# Side-chain substitutions in a nanobody designed against SpoIIID

The target was the bacterial sporulation stage III transcriptional regulator SpoIIID.

Target sequence: MLTEEYGRERCETIAEYIIRTKDTVRGAAAEFGVSKSTVHKDITERLGKISPSLSAAVKSVLEQNKAERHLRGGEATKQKYRRMKKN

Starting nanobody, numbered sequentially like the target: EVQLVESGGGLVQPGGSLRLSCAASDYTASSPYMGWYRQAPGKGREFVAAILPYGSIAYADSVKGRFTISRDNSKNTVYLQMNSLRAEDTAVYYCAAHGSSPLGGEYWGQGTQVTVSS

A model of the two together, with the target as the first chain:
Amino acid sequence: MLTEEYGRERCETIAEYIIRTKDTVRGAAAEFGVSKSTVHKDITERLGKISPSLSAAVKSVLEQNKAERHLRGGEATKQKYRRMKKN
Amino acid sequence: EVQLVESGGGLVQPGGSLRLSCAASDYTASSPYMGWYRQAPGKGREFVAAILPYGSIAYADSVKGRFTISRDNSKNTVYLQMNSLRAEDTAVYYCAAHGSSPLGGEYWGQGTQVTVSS
Repeated sequence: MLTEEYGRERCETIAEYIIRTKDTVRGAAAEFGVSKSTVHKDITERLGKISPSLSAAVKSVLEQNKAERHLRGGEATKQKYRRMKKN
Repeated sequence: EVQLVESGGGLVQPGGSLRLSCAASDYTASSPYMGWYRQAPGKGREFVAAILPYGSIAYADSVKGRFTISRDNSKNTVYLQMNSLRAEDTAVYYCAAHGSSPLGGEYWGQGTQVTVSS
């Protein structure tokens, strides 16, 4: 299993990646070649069993990213609509 | 056996500062993930700050700009500098460490009380 061979569980590696890069679940899924639901299970279920501390940390980062993405997405959408309305 | 020893808690007025320390004794992993967590009465334990093996840092939104986590590069000791303390920061603060699988494990300290009160 290529995703598990480095002496570290994949869930630990994904969590470290997200904390280091501040990437999204979608970005992590692309980086590790797995589905978004797999990333979710890794950082909640699997990681929660071996490191509740790290699981809580990565969840906090993802919640912050979600709030920031919502703000950024709303701003980008406003700019798009402004250009379209201007013709 | 691995032990995490917190120190630095106490009673402080709003706007004050405290510095928490956490030393990991007998920890064999050379650079574990270490972090601070807190639990107020009647609430669940919440993430405060963490520092990863290569120095990446994460903070909870509620403490950004007020708290600073740091690590002594020569040992498994982390610090939490807490500035501009507020009543809502009152909690038991726990240190936690996680070494990479398979051998590192997950460890928690006993907690140190921080009380912010006028």

All structures described here were computer models of the two proteins together, and all binding outcomes were predictions drawn from them rather than measurements.

Design 1. The interaction made by the L52R variant was predicted to lose much of its strength against the parent, the best design so far and here the starting nanobody. In the parent, L52 of CDR2 lay against the target's E16 and I19. With arginine, the complex could not be modeled reliably. A salt bridge to E16 might have seemed possible, but burying a long, charged side chain beside I19 was probably too costly.

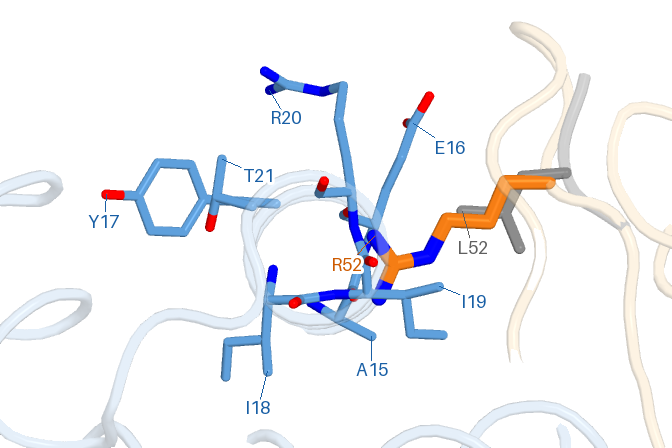
L52R laid onto the parent's pose near target E16, I19 and R20, with the old side chain gray, the new one orange and target residues blue. Throughout, dashed lines are the polar contacts of just the one model drawn; the text counts only contacts that most of the models share.

Design 2. The L52V+G99K+E106G variant looked like a far worse binder than the parent in the prediction, and its placement on the target was uncertain. Valine shortened the CDR2 side chain that reached target E16 and I19, while lysine added bulk in CDR3 where G99 had only grazed target E12. Glycine removed the carboxylate of E106, also in CDR3, which had hydrogen-bonded to target S51 and S53. Any of these changes could have contributed.

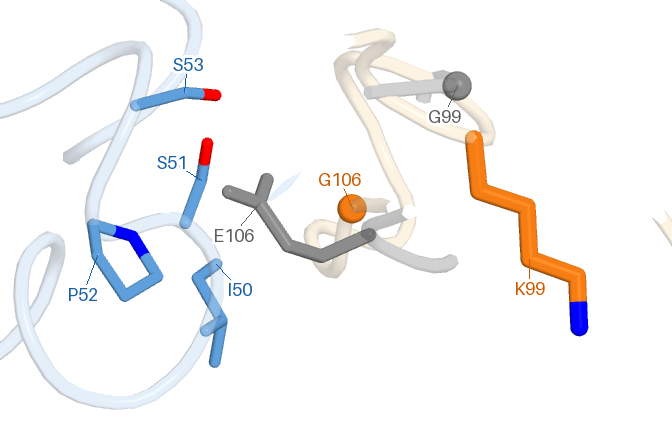
E106G and G99K laid onto the parent's pose, with target I50, S51, P52 and S53.

Design 3. Relative to the parent, L52F+S56G+A58P+E106D seemed to strongly disfavor complex formation in the model. In CDR2, F52 kept the leucine's contacts and added target L54, P58 rested on target I19, and G56 gave up the serine's contact with target R20. D106 still hydrogen-bonded to target S51 and S53, and the binder's Y33 gained hydrogen bonds. The contacts therefore did little to explain the decline, although introducing both glycine and proline may have unsettled CDR2.

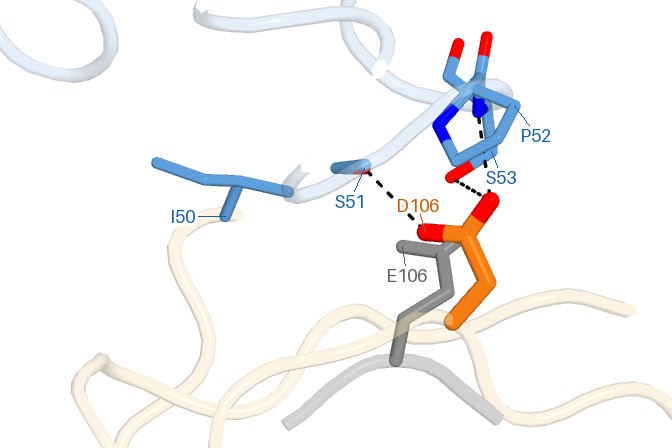
E106D beside target I50, S51, P52 and S53.

Design 4. The interaction made by the S100R variant gained predicted strength over the parent. S100 in CDR3 had hydrogen-bonded to target R8. Arginine instead lay along target E12, hydrogen-bonded to T13 and formed a salt bridge with E16, while the binder's H98 gained contact with target L54. A long, positive side chain appeared well suited to this acidic face of the helix. This variant became the parent.

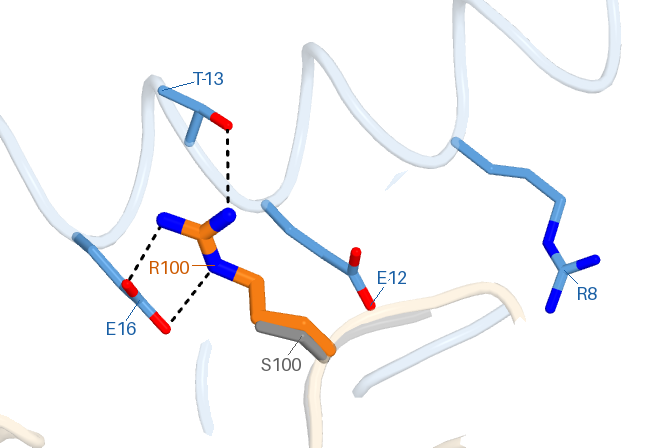
S100R with target R8, E12, T13 and E16.

Design 5. The P102R variant was computed to be neither a better nor a worse binder than the parent. P102 in CDR3 had only brushed target E5 and E9, and arginine found no lasting partner despite these nearby acids. The neighboring binder residue S101 lost its hydrogen bonds to target E12 with no evident penalty. The substitution was not kept.

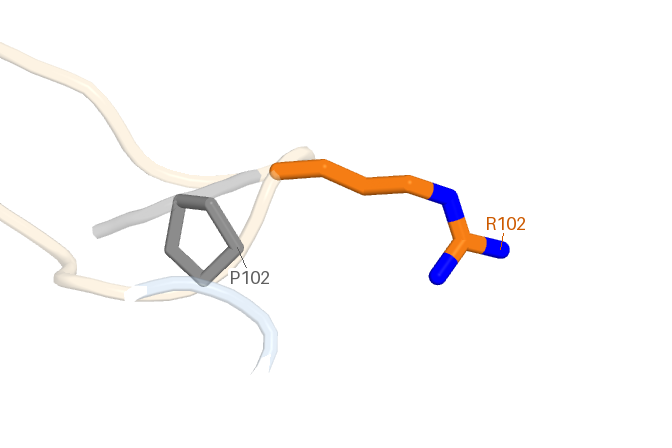
P102R with the parent laid onto the new pose, where no target residue was close enough to be drawn.

Design 6. Relative to the parent, Y33F+A58Q+P102R+L103G was predicted to favor complex formation. In CDR1, Y33 had contacted target L54, whereas F33, lacking the hydroxyl, nestled against S53, L54 and A57. In CDR2, A58 had scarcely reached the target, but the glutamine's amide could both donate and accept hydrogen bonds, and Q58 bonded to target K22, S60 and Q64 while leaning on V61. The binder's framework residue D61 also gained a hydrogen bond to target Q64.

In CDR3, R102 now formed a salt bridge with target E5, and position 103 remained out of steady contact. S101 again lost its bonds to target E12, and H98 lost contact with target L54. F33 and Q58 offered plausible reasons for the gain, but neither was tested alone. All four substitutions passed into the new parent.

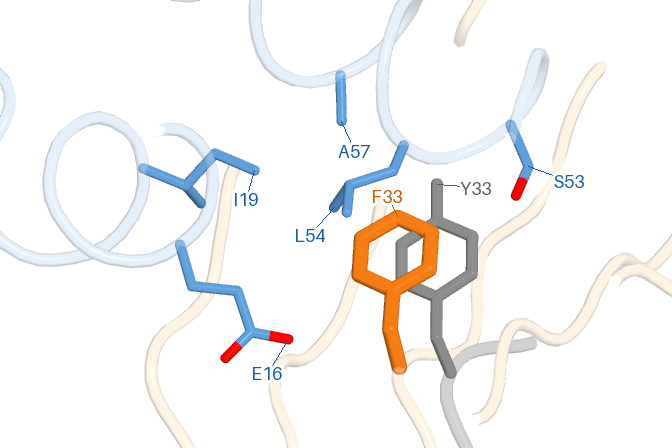
Y33F among target E16, I19, S53, L54 and A57.

Design 7. The modeled interaction of the E106D variant lost a great deal of strength against the parent, and no dependable binding arrangement emerged. E106 had lain against target S51 and P52, hydrogen-bonding to S51 and to both the side chain and backbone of S53. Aspartate preserved the charge but was shorter by a methylene. It had made these bonds in design 3, also a poor performer, so the likely difficulty was reaching the serines without straining the rest of the interface.

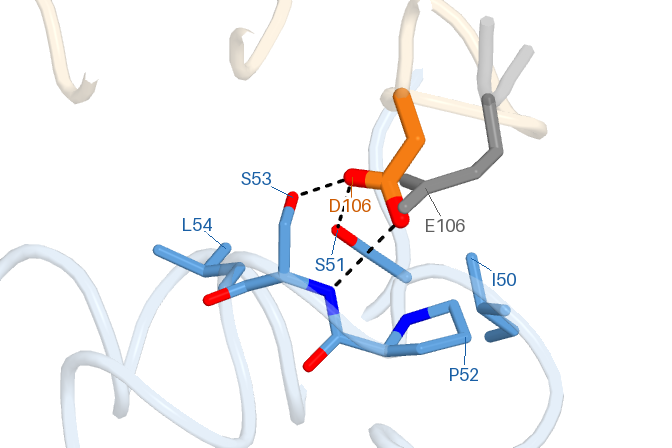
E106D next to target S51, P52, S53 and L54.

Design 8. The L52H+Q58D+R100T+E106D variant looked, by prediction, like a much worse binder than the parent, with no well-defined position on the target. Histidine put a polar ring where leucine had met target I19, aspartate shortened the hydrogen-bonding side chain at 58, and threonine could not reproduce the arginine's salt bridge to target E16. Because E106D had been very damaging alone, little could be learned about the other three.

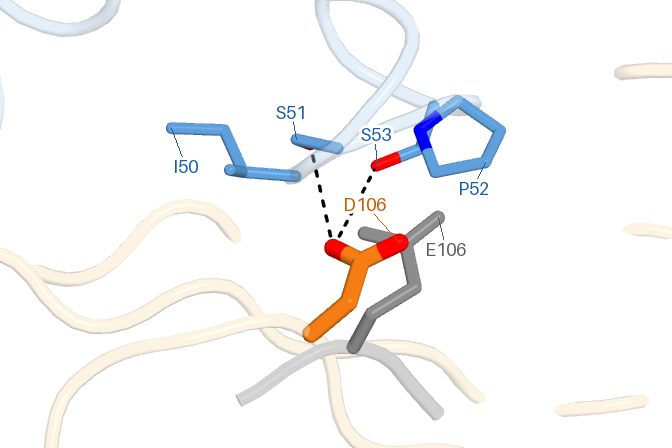
E106D, one of this design's substitutions, with target I50, S51, P52 and S53.

Design 9. Relative to the parent, S56M seemed to sharply disfavor the predicted complex, whose geometry became uncertain. The small S56 of CDR2 had sat against target R20. Methionine may have been too long for that space, or too hydrophobic for a charged neighbor.

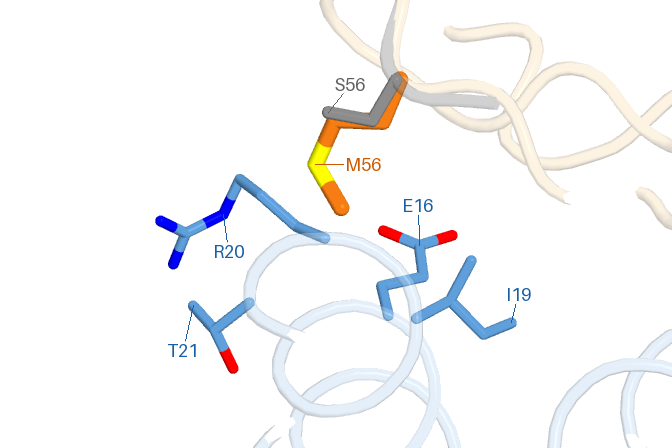
S56M laid onto the parent's pose near target E16, I19, R20 and T21.

Design 10. The interaction made by the F33W+Y59L+R102S+E106N variant was predicted to be far weaker than the parent's, and the model gave no trustworthy complex. Tryptophan enlarged the ring that fitted against target S53, L54 and A57. Serine removed the charge that paired with target E5, and asparagine both shortened and neutralized residue 106. Y59 in CDR2 had bonded to target Q64 through its backbone, which leucine could in principle also do. E106N was a reasonable suspect after design 7, but its effect was not isolated.

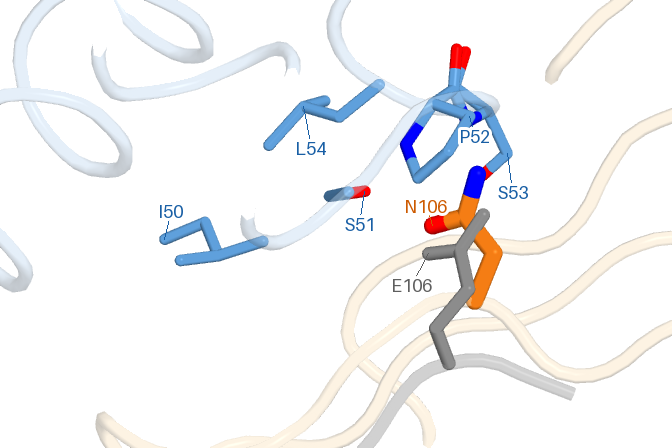
E106N laid onto the parent's pose beside target S51, P52, S53 and L54.

Design 11. The R100L variant looked like a far worse binder than the parent, according to a prediction that could no longer place it securely. R100 had run alongside target E12 and paired with E16. Leucine offered only hydrocarbon to these acidic residues. Together with design 4, this suggested that a long, positive side chain suited the position much better than a hydrophobic one.

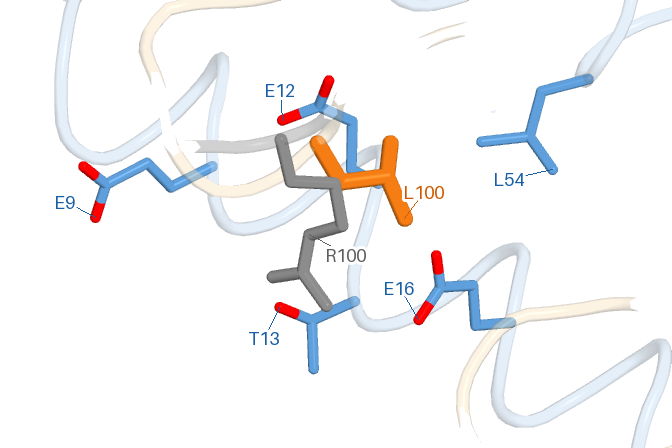
R100L laid onto the parent's pose, with target E9, E12, T13, E16 and L54.

Design 12. Relative to the parent, Q58R was computed to heavily disfavor complex formation, leaving the binding mode unresolved. Q58 had hydrogen-bonded to target K22, S60 and Q64. Arginine was longer, and its side chain could donate but not accept hydrogen bonds. It probably crowded the site and was repelled by the positive charge of K22.

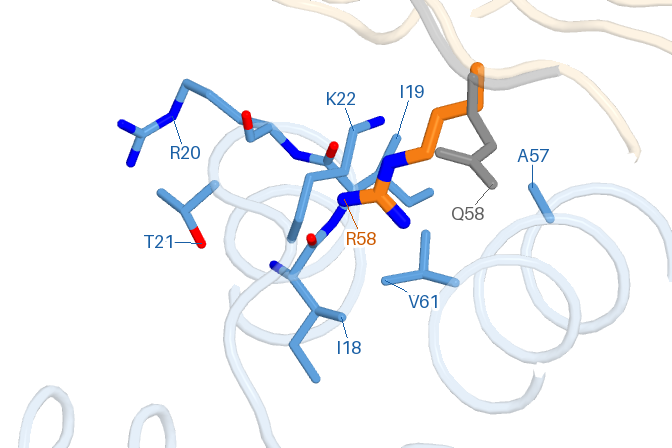
Q58R laid onto the parent's pose near target I19, K22, A57 and V61.

Design 13. The interaction made by the A50L+Y59L+R100K variant lost predicted strength against the parent. In CDR2, L50 filled space against target I19 and A57, where alanine had only skimmed A57, and L59 kept the backbone hydrogen bond to target Q64. However, F33 shifted from target S53 and A57 toward E16, and L52 lost contact with E16, suggesting that L50 displaced its neighbors. K100 left target E12 and E16 and only brushed E4, E5 and R8. Either the crowding or the lost salt bridge could have caused the decline.

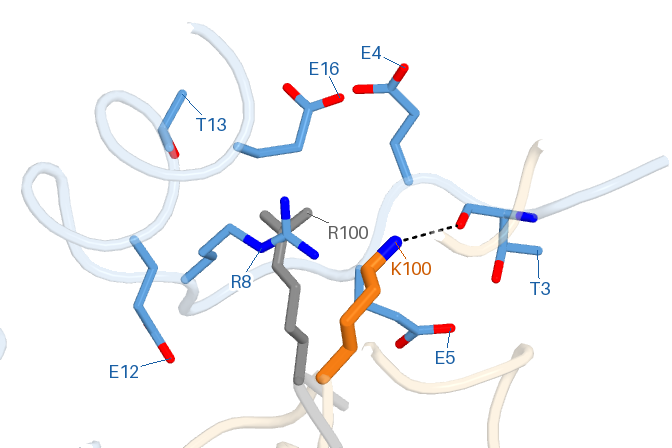
R100K with target E4, E5, R8, E12, T13 and E16.

Design 14. The R102K variant looked like neither a better nor a worse binder than the parent in the model. The arginine's salt bridge to target E5 disappeared, and lysine made no persistent contact in its place. As in design 5, position 102 appeared to matter little. The parent retained arginine.

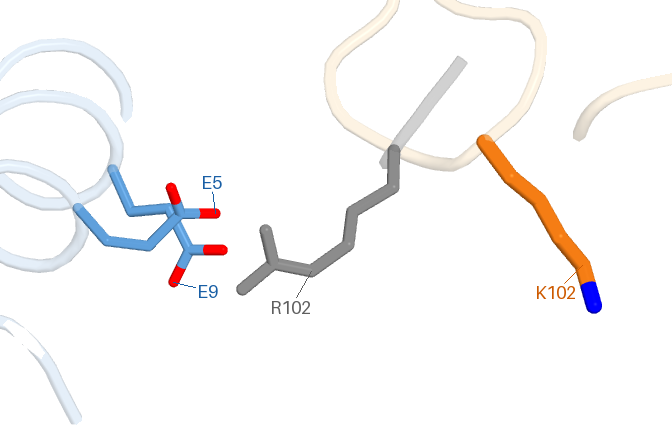
R102K near target E5 and E9.

Design 15. Relative to the parent, F33H+Q58V+H98Y+R100N seemed to greatly disfavor complex formation, and the predicted docking was unreliable. Histidine brought polarity to the largely nonpolar contact with target L54 and A57, valine lacked the amide of Q58, and asparagine lacked the charge of R100. Tyrosine replaced H98 of CDR3, which had hydrogen-bonded to target E12 and S51, with a larger ring. The loss could not be assigned to any one substitution.

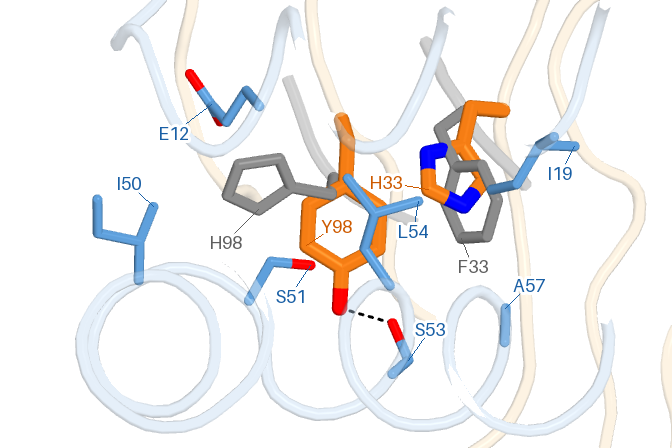
H98Y and F33H with target E12, I19, S51, S53, L54 and A57.

Design 16. The interaction made by the P53S+Y54D+I57S variant was predicted to gain strength over the parent, although these CDR2 substitutions changed few direct contacts. Binder position 53 stayed clear of the target, and S57 kept the backbone hydrogen bond that isoleucine had made to target K22. D54, unlike the tyrosine, came into marginal contact with target R20, where its negative charge may have helped.

Elsewhere, F33 gained contact with target I19, Q58 fitted more closely against S60, and H98 against E12, while R100 lost its salt bridge to E16. The smaller, more polar loop may have let the binder seat itself better. All three substitutions were carried into the new parent.

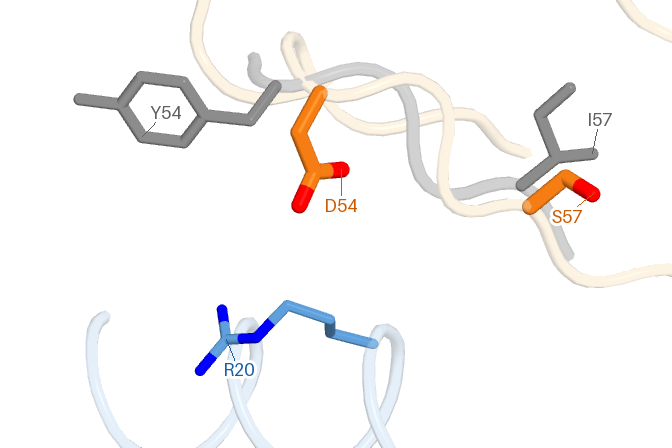
I57S and Y54D with target R20.

Design 17. The D54Q variant looked like a worse binder than the parent by prediction. Both side chains lay at the fringe of target R20, but glutamine was neutral, and Q58 also lost its hydrogen bond to target K22. The result was consistent with D54 aiding the interaction through electrostatic attraction, even without a steady salt bridge.

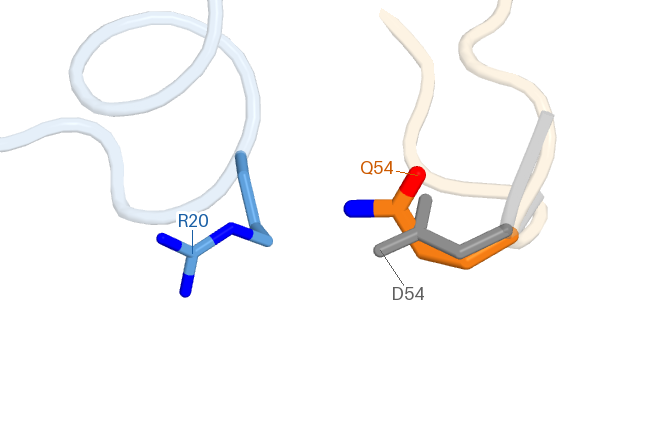
D54Q beside target R20.

Design 18. Relative to the parent, A96Q was predicted to strongly disfavor complex formation. A96, at the base of CDR3, had only just reached target S53, whereas glutamine pressed against it and formed a hydrogen bond. At the same time, H98 lost its close fit against target S51 and E106 its contact with P52. The added bulk probably disturbed an arrangement worth more than the new bond.

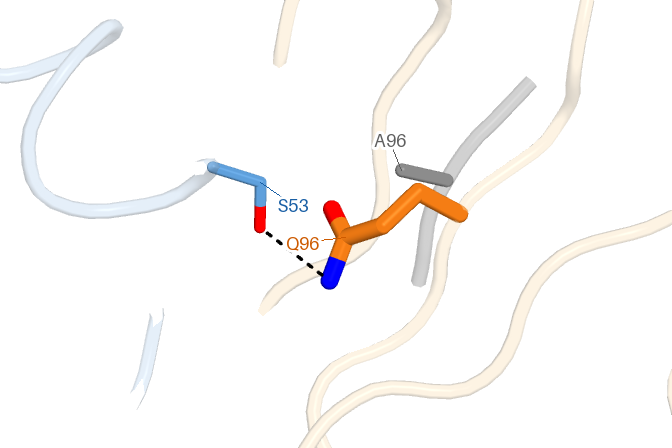
A96Q beside target S53.

Design 16 was the best overall. It carried Y33F+P53S+Y54D+I57S+A58Q+S100R+P102R+L103G, had a confidently modeled interface, and was predicted to bind far better than the starting nanobody.

Final sequence: EVQLVESGGGLVQPGGSLRLSCAASDYTASSPFMGWYRQAPGKGREFVAAILSDGSSQYADSVKGRFTISRDNSKNTVYLQMNSLRAEDTAVYYCAAHGRSRGGGEYWGQGTQVTVSS

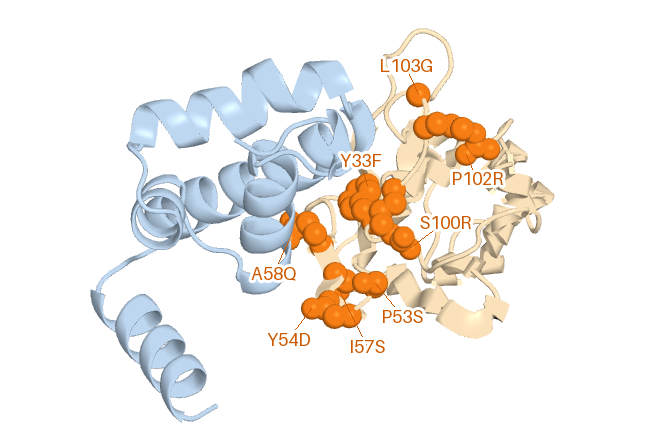
The whole final complex, with the target pale blue, the binder pale orange and side chains that differ from the start shown as orange spheres.

The predictions favored a binder that covered the target's helical surface at I19, L54 and A57 with moderately sized hydrophobic side chains, here F33 and L52. The framework extended this cover, with F47 against target A56, A57 and S60, and Y37 and W108 against target S53. Polar anchors lay on either side. Glutamate at 106 and histidine at 98 engaged the target's S51–S53 segment, with H98 also bonding to E12. Glutamine at 58 linked target K22, S60 and Q64, supported by D61, K64 and the backbone at 57 and 59, where side-chain identity appeared less important.

Near target R20, the models preferred a small serine at 56 and an acid at 54. Arginine was favored at 100, near the target's acidic helix, although it made no steady contact in the final model, and position 102 was tolerant. The predictions argued against arginine at 52 or 58, leucine at 100, a shorter acid at 106, and added bulk at 56 or 96, even when that bulk supplied a new hydrogen bond.